# Fitting a nanobody to a bacterial Yqey-like protein

The site on this bacterial Yqey-like protein mixes two kinds of chemistry. Its helices and loops present prolines, leucines and a tryptophan among acidic and basic side chains, so a binder must cover nonpolar surface without stranding charges away from water or a partner.

Target: MAEIKSTIELIMERTKNLSASTEEREAWHRREREKHFRSLVQRLLDYSLTLDDVKDELEKEKKSGRAAEALGHLKNALAAHVDPDSDNERLLRIVNELAGTPEERLRQVLRSCQAESSAKQTALAERQRAELESSGIAGSAVLPNPEADPQWQTLKEELQAAVAKRFLGAINS

Starting nanobody: EVQLVESGGGLVQAGESLRLSCAASGSLANSVYVGWYRQPPGKQREGVAAILPGDRPVYAESVKGRFAISKANAKNTVYLQMNSLRPEDTAVYYCKVAKIRRDYWGQGTQVTVSS

Structure prediction before any mutation:
């Protein structure tokens, strides 16, 4: 059985959906642009794109009036690739080329993050040793297994997030 | 990416010594820890020795006083000196390098101690 609606009801439904979905559509488009720049950075790092390809995408967004948003997405995507276990030298060059941040400034931030990371790791190891001694477990060797130990897993996640945050802060300064 | 290659295993008599080496393809200087694990026949992998943050060595109770772990950062190599070997030390020995993002394991080297 087909439902018949008045012309006014159809207009009201379309107008309501358009006005209700405009903010949702704009948020959806912003999220899609964020995903786009994440993909561009991944492909750049995988050698599937060149720096010039990324610069072209930034220029397209600039012509559309979204230069600041696009640069923000790009900076966030680049910072997400910082590897606390490496010197990140290629990433430093890419950030310099695309955002202008001096490589040595980024390098100094990474060295500072490394020092802070080492201090936090040593502190956790000392706390765990002290806890064993205070519980009377003398002479037992309890080897850490970061994959199975929630405290080490949590610390590793915090260290990854902290270096990304510090790196992004340097890019934005 | 770090690749680990163990060497130095073999067949020895009880009471003898072996020195295991683990060559890493990348820097060990920024590791969370480095260590040796072993898997005895028919048993689960167990920890043997590690160098924790702050360069502090730790050992399983069963090997304390007999085994010594060390590393040479300039050579990207971790060592395990195994003295006074016993038949119960028979196992495949694995090198592990723990990094912030992931852990790396070697393929293992067999140590067999006959009585």
């Amino acid at each position: 059985m087909a439902e018949i609606k008045s012309t006014i009801e159809l207009i009201m439904e379309r107008t309501k959906n358009l006005s209700a979905s405009t903010e949702e559509r704009e948020a959806w488009h912003r999220r899609e642009r964020e995903k786009h720049f994440r993909s561009l950075v991944q492909r750049l790092l995988d050698y599937s794109l060149t720096l010039d390809d990324v610069k072209d995408e930034l220029e397209k967004e600039k012509k559309s009036g979204r230069a600041a948003e696009a640069l923000g997405h790009l900076k966030n995507a680049l910072a997400a690739h910082v590897d606390p276990d490496s010197d990140n030298e290629r990433l430093l060059r890419i950030v310099n080329e695309l955002a202008g941040t001096p490589e040595e400034r980024l390098r100094q931030v990474l060295r500072s993050c490394q020092a802070e990371s080492s201090a936090k790791q040593t502190a956790l190891a000392e706390r765990q040793r002290a806890e064993l001694e205070s519980s009377g477990i003398a002479g037992s060797a309890v080897l850490p297994n970061p994959e199975a130990d929630p405290q080490w897993q949590t610390l590793k996640e915090e260290l990854q997030a902290a270096v990304a945050k510090r790196f992004l802060g340097a890019i934005n300064s | 990416e770090v690749q680990l290659v163990e060497s130095g295993g073999g067949l020895v008599q009880a009471g003898e010594s072996l020195r295991l080496s683990c060559a890493a393809s990348g820097s060990l200087a920024n590791s969370v820890y480095v260590g040796w694990y072993r898997q005895p026949p028919g048993k689960q992998r167990e920890g043997v020795a590690a160098i924790l943050p702050g360069d502090r060595p730790v050992y399983a109770e069963s090997v304390k006083g007999r085994f010594a772990i060390s590393k040479a950062n300039a050579k990207n190599t971790v060592y395990l000196q195994m003295n006074s070997l016993r038949p119960e030390d028979t196992a495949v020995y694995y090198c592990k390098v723990a990094k912030i993002r992931r852990d790396y394991w070697g393929q293992g080297t067999q140590v067999t101690v006959s009585s």

All structures and binding effects here are computed, and only experiments could confirm them. Numbering is sequential along each chain, not by an antibody scheme.

Substitutions are always in the nanobody, whose binding loops are CDR1, CDR2 and CDR3. Each mutant is compared with the parent sequence, the best design so far.

## Leucine in place of Asn30, valine in place of Tyr33, asparagine in place of Lys99

In CDR1, Asn30 hydrogen-bonds to target Gln114 and Tyr33 rests on target Pro146; in CDR3, Lys99 meets target Asp85 and Lys156. Predicted affinity is much lower. No reliable complex emerges to show which substitution is responsible.

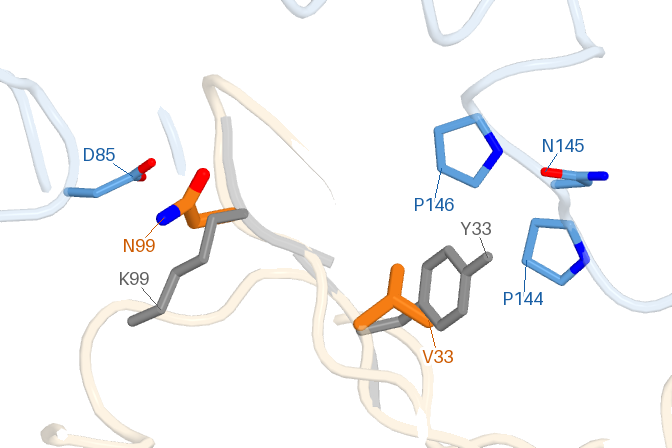
Valine 33 and asparagine 99 (orange) overlay the old side chains (gray) in the parent pose, near target Asp85 and Pro146 (blue). Dashes in these pictures mark polar contacts in a single prediction; some don't hold up in repeat predictions, and the text doesn't count them.

## Valine in place of Ser31 and Ile100, glycine in place of Arg102

Ile100 of CDR3 nestles against target Pro84, Lys156 and Leu159, while Ser31 and Arg102 only graze the surface. Computed binding drops steeply, leaving the nanobody's placement uncertain. The shorter valine may fill its niche less well, although it is not tested alone.

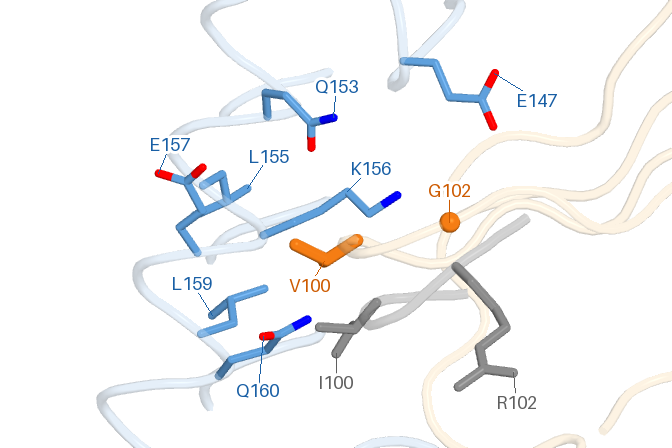
Valine 100 and glycine 102 appear in the parent pose with target Lys156 and Leu159.

## Arginine in place of Gly54, valine in place of Ile100, alanine in place of Arg101

Gly54 of CDR2 brushes target Thr122. Beside the packed Ile100, Arg101 forms a salt bridge with target Asp83. This mutant has far lower predicted affinity and no dependable geometry. Trimming adjacent CDR3 side chains may remove useful packing.

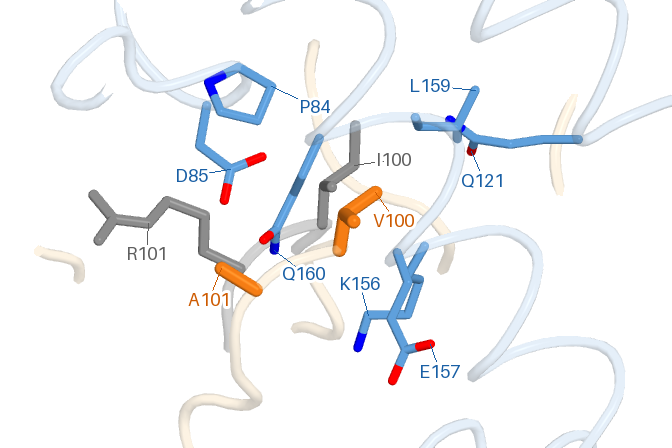
Valine 100 and alanine 101 are overlaid near target Pro84, Asp85 and Leu159.

## Lysine in place of Asn30, proline in place of Ser31, phenylalanine in place of Asp103

Asn30 bonds to target Gln114, Ser31 skims target Gln121, and Asp103 of CDR3 pairs with target Lys156. Computed binding goes down sharply, and the arrangement is uncertain. Proline's rigidity or phenylalanine's bulk could contribute.

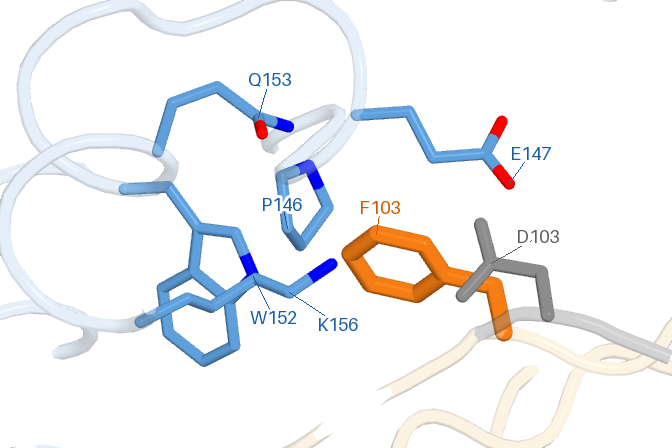
Phenylalanine replaces Asp103 near target Glu147 and Lys156.

## Leucine in place of Arg56 and Tyr59, glycine in place of Arg101

In CDR2, Arg56 pairs with target Glu126 but lies against the like-charged target Arg129, and Tyr59 makes only glancing contact. Arg101 pairs with target Asp83. The result is much lower predicted affinity, without a trustworthy complex. Removing both arginines' charge pairings may play a part.

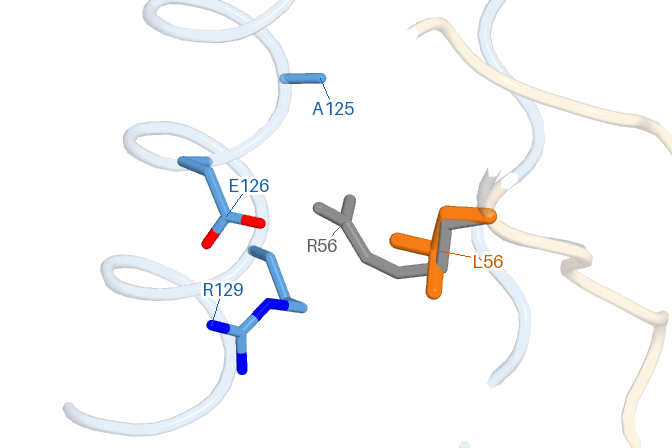
Leucine 56 is overlaid beside target Glu126 and Arg129.

## Valine in place of Ala50

Ala50 of CDR2 scarcely reaches target Leu143. Predicted affinity is higher, and this mutant becomes the parent sequence. Valine lightly touches target Pro144 and Pro146. Its added methyl groups plausibly suit this nonpolar patch, though such faint contacts explain little.

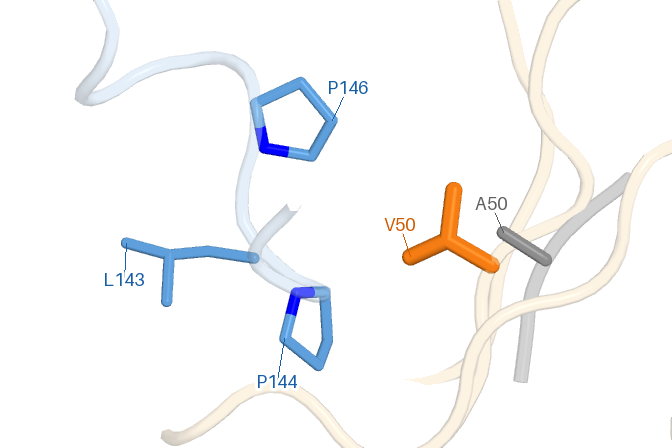
Valine replaces Ala50 near target Leu143, Pro144 and Pro146.

## Glycine in place of Asn30, valine in place of Ile100, serine in place of Arg101

Asn30 bonds to target Gln114, Ile100 now also reaches target Gln160, and Arg101 makes a backbone hydrogen bond with target Asp85. Computed binding falls a long way. Serine hydrogen-bonds to target Asp83 and Asp85, but glycine loses the Gln114 bond and valine misses Gln160. The new bonds apparently cannot offset the losses.

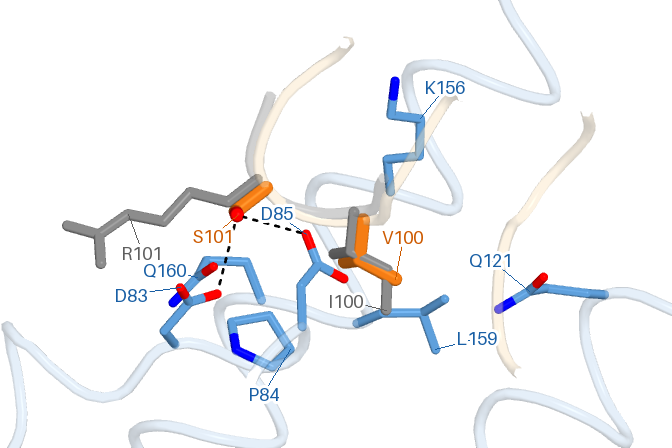
Valine 100 and serine 101 are shown with target Asp83, Asp85 and Gln160.

## Glycine in place of Asn30 and Lys99, valine in place of Ile100

Asn30 contacts target Gln114, while Lys99 and Ile100 both engage target Asp85 and Lys156. Predicted affinity is far lower, with no credible docking. The glycines may loosen their loops as well as remove contacts.

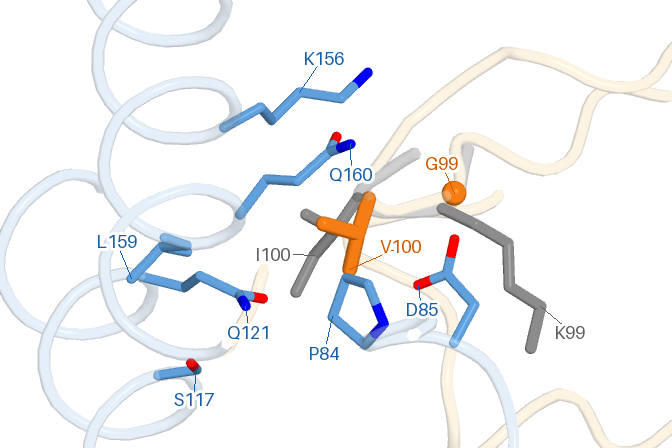
Glycine 99 and valine 100 occupy the parent pose near target Asp85 and Lys156.

## Alanine in place of Val50, arginine in place of Gly54, glycine in place of Arg101

Val50 grazes target Pro144 and Pro146, Gly54 brushes target Thr122, and Arg101 bonds to target Asp85. A large fall in computed binding follows, and the interface is unresolved. Undoing the favorable valine probably accounts for some of it.

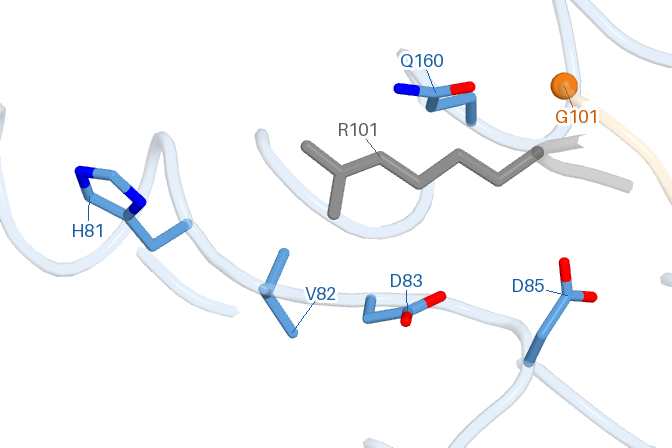
Glycine 101 is overlaid near target Asp83 and Asp85.

## Leucine in place of Pro53

Pro53 of CDR2 sits against target Gln121 and Trp152. This substitution alone makes predicted affinity much lower, and no reliable complex is found. Both residues are nonpolar, so proline's compact shape or its restraint of the backbone probably matters.

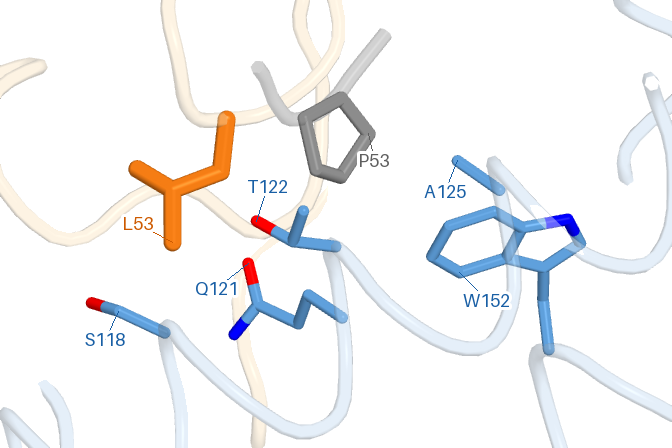
Leucine replaces Pro53 beside target Gln121 and Trp152.

## Serine in place of Arg101

Arg101 shares a backbone hydrogen bond with target Asp85. Computed binding goes down. Serine keeps that bond, adds another to Asp85 and touches target Pro84, so the contacts do not explain the decline. The loss is larger when glycine 30 and valine 100 accompany serine, suggesting that at least one of them carries its own cost.

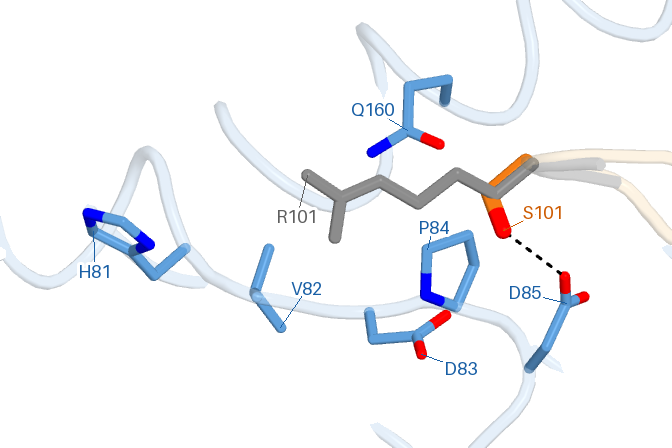
Serine replaces Arg101 near target Pro84 and Asp85.

## Tyrosine in place of Asp103

Asp103 forms a salt bridge with target Lys156. With tyrosine, predicted affinity is far lower. The new side chain lies against target Glu147 and hydrogen-bonds to Lys156. Some contacts appear elsewhere, but binder Tyr33 and Lys99 lose hydrogen bonds to those same target residues. The bulky ring may force an unfavorable rearrangement.

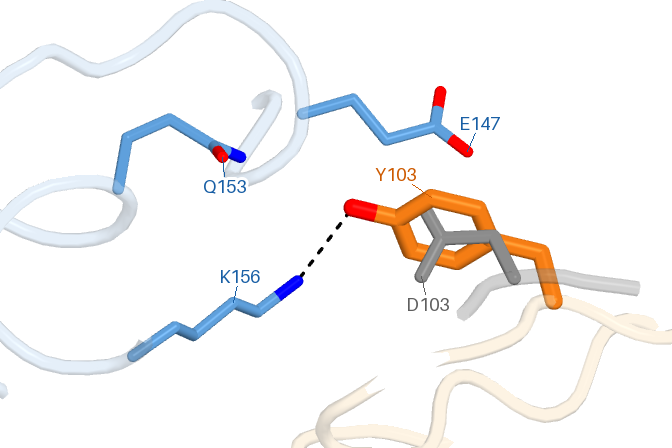
Tyrosine replaces Asp103 beside target Glu147 and Lys156.

## Leucine in place of Val32, methionine in place of Arg56, isoleucine in place of Val58

Val32 of CDR1 meets target Gln121 and Trp152, Arg56 pairs with target Glu126, and Val58 of CDR2 touches target Pro144. Computed binding declines greatly. Without a dependable structure, poor steric fit cannot be separated from lost polar contacts.

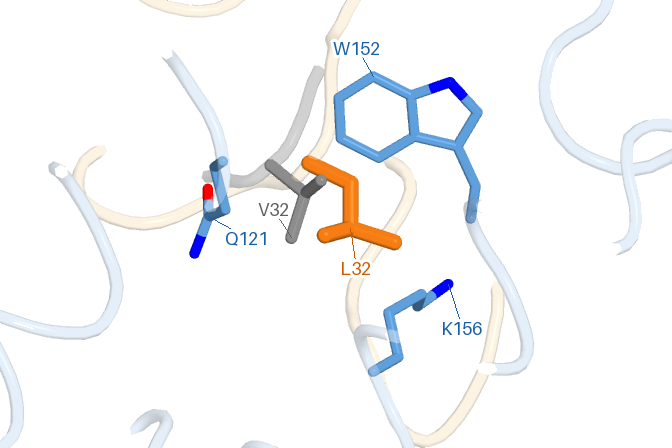
Leucine 32 is overlaid near target Gln121 and Trp152.

## Isoleucine in place of Val32, alanine in place of Val50, threonine in place of Arg101

Val32 leans on target Trp152, Val50 skims the target's prolines, and Arg101 bonds to target Asp85. Predicted affinity ends up much lower, with the binding mode undetermined. Reverting position 50 and losing arginine are plausible causes, given the single substitutions.

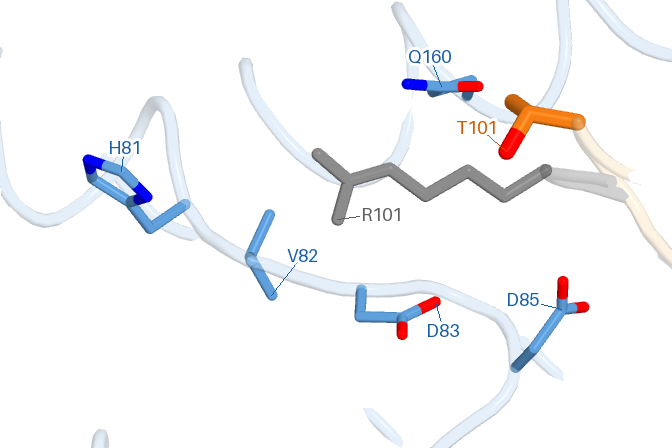
Threonine 101 appears in the parent pose with target Asp83 and Asp85.

## Glutamate in place of Tyr33, asparagine in place of Val58, threonine in place of Asp103

Tyr33 covers target Pro146 and bonds to the backbone of target Glu147, Val58 touches target Pro144, and Asp103 pairs with target Lys156. Computed binding goes up, and all three substitutions enter the parent sequence.

Glutamate hardly reaches Pro146, asparagine retains the Pro144 contact, and threonine both touches and hydrogen-bonds to Glu147. Binder Asn30 also gains a bond to target Ser118. The salt bridge at 103 thus seems dispensable here: a small, neutral hydroxyl side chain may suit the acidic neighbor better than aspartate or an aromatic ring, though no substitution can be credited alone.

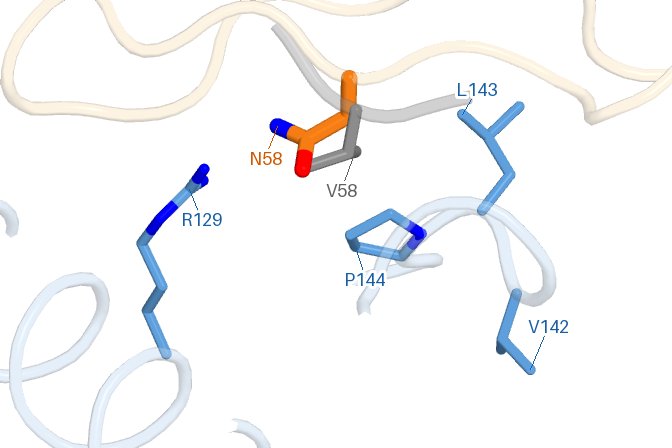
Asparagine replaces Val58 near target Leu143 and Pro144.

## Valine in place of Ser31, isoleucine in place of Val32, asparagine in place of Arg56

Ser31 grazes target Gln121, Val32 now meets target Pro146, Trp152 and Lys156, and Arg56 remains against target Arg129. The mutant has higher predicted affinity, and its substitutions are kept. Positions 31 and 32 retain their partners, while asparagine hydrogen-bonds to Arg129. Exchanging charge repulsion for a hydrogen bond, which leucine and methionine could not readily offer, is a likely reason, but the CDR1 changes may also contribute.

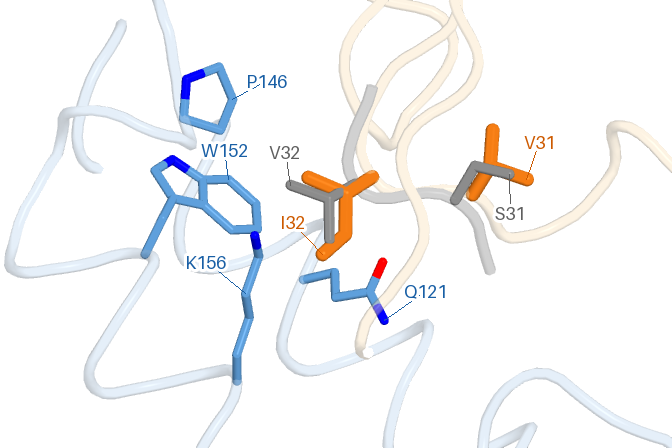
Valine 31 and isoleucine 32 are shown with target Gln121, Pro146 and Trp152.

## The resulting design and what the site favors

The best design carries Val31, Ile32, Glu33, Val50, Asn56, Asn58 and Thr103. Its interface is confidently modelled, and its predicted affinity is far higher than at the start.

Final nanobody: EVQLVESGGGLVQAGESLRLSCAASGSLANVIEVGWYRQPPGKQREGVAVILPGDNPNYAESVKGRFAISKANAKNTVYLQMNSLRPEDTAVYYCKVAKIRRTYWGQGTQVTVSS

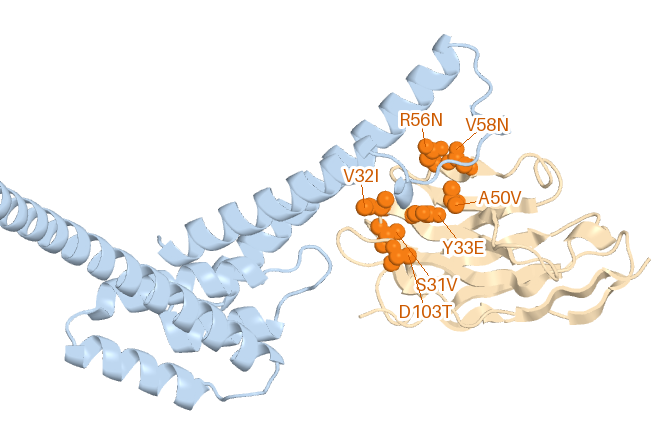
The final complex shows the target in pale blue, the nanobody in pale orange and the substituted side chains as orange spheres.

The predictions favor nonpolar side chains at binder positions 32, 50, 52 and 53, covering target Leu143, Pro144, Pro146 and Trp152. Single substitutions support valine at 50 and proline at 53. In CDR3, they favor keeping Lys99, Ile100, Arg101 and Arg102 along the target loop from Asp83 to Asp85, with Ile100 reaching target Leu159, though only Arg101 is tested alone.

Around this core, the models favor modest polar groups: binder Asn30 at target Ser118, Asn56 at target Arg129, and Thr103 at target Glu147, which also pairs with binder Lys96. They argue against leucine at 53, aromatic rings at 103 and small residues at 101, and, less directly, against shortening Ile100 or placing a positive charge beside target Arg129.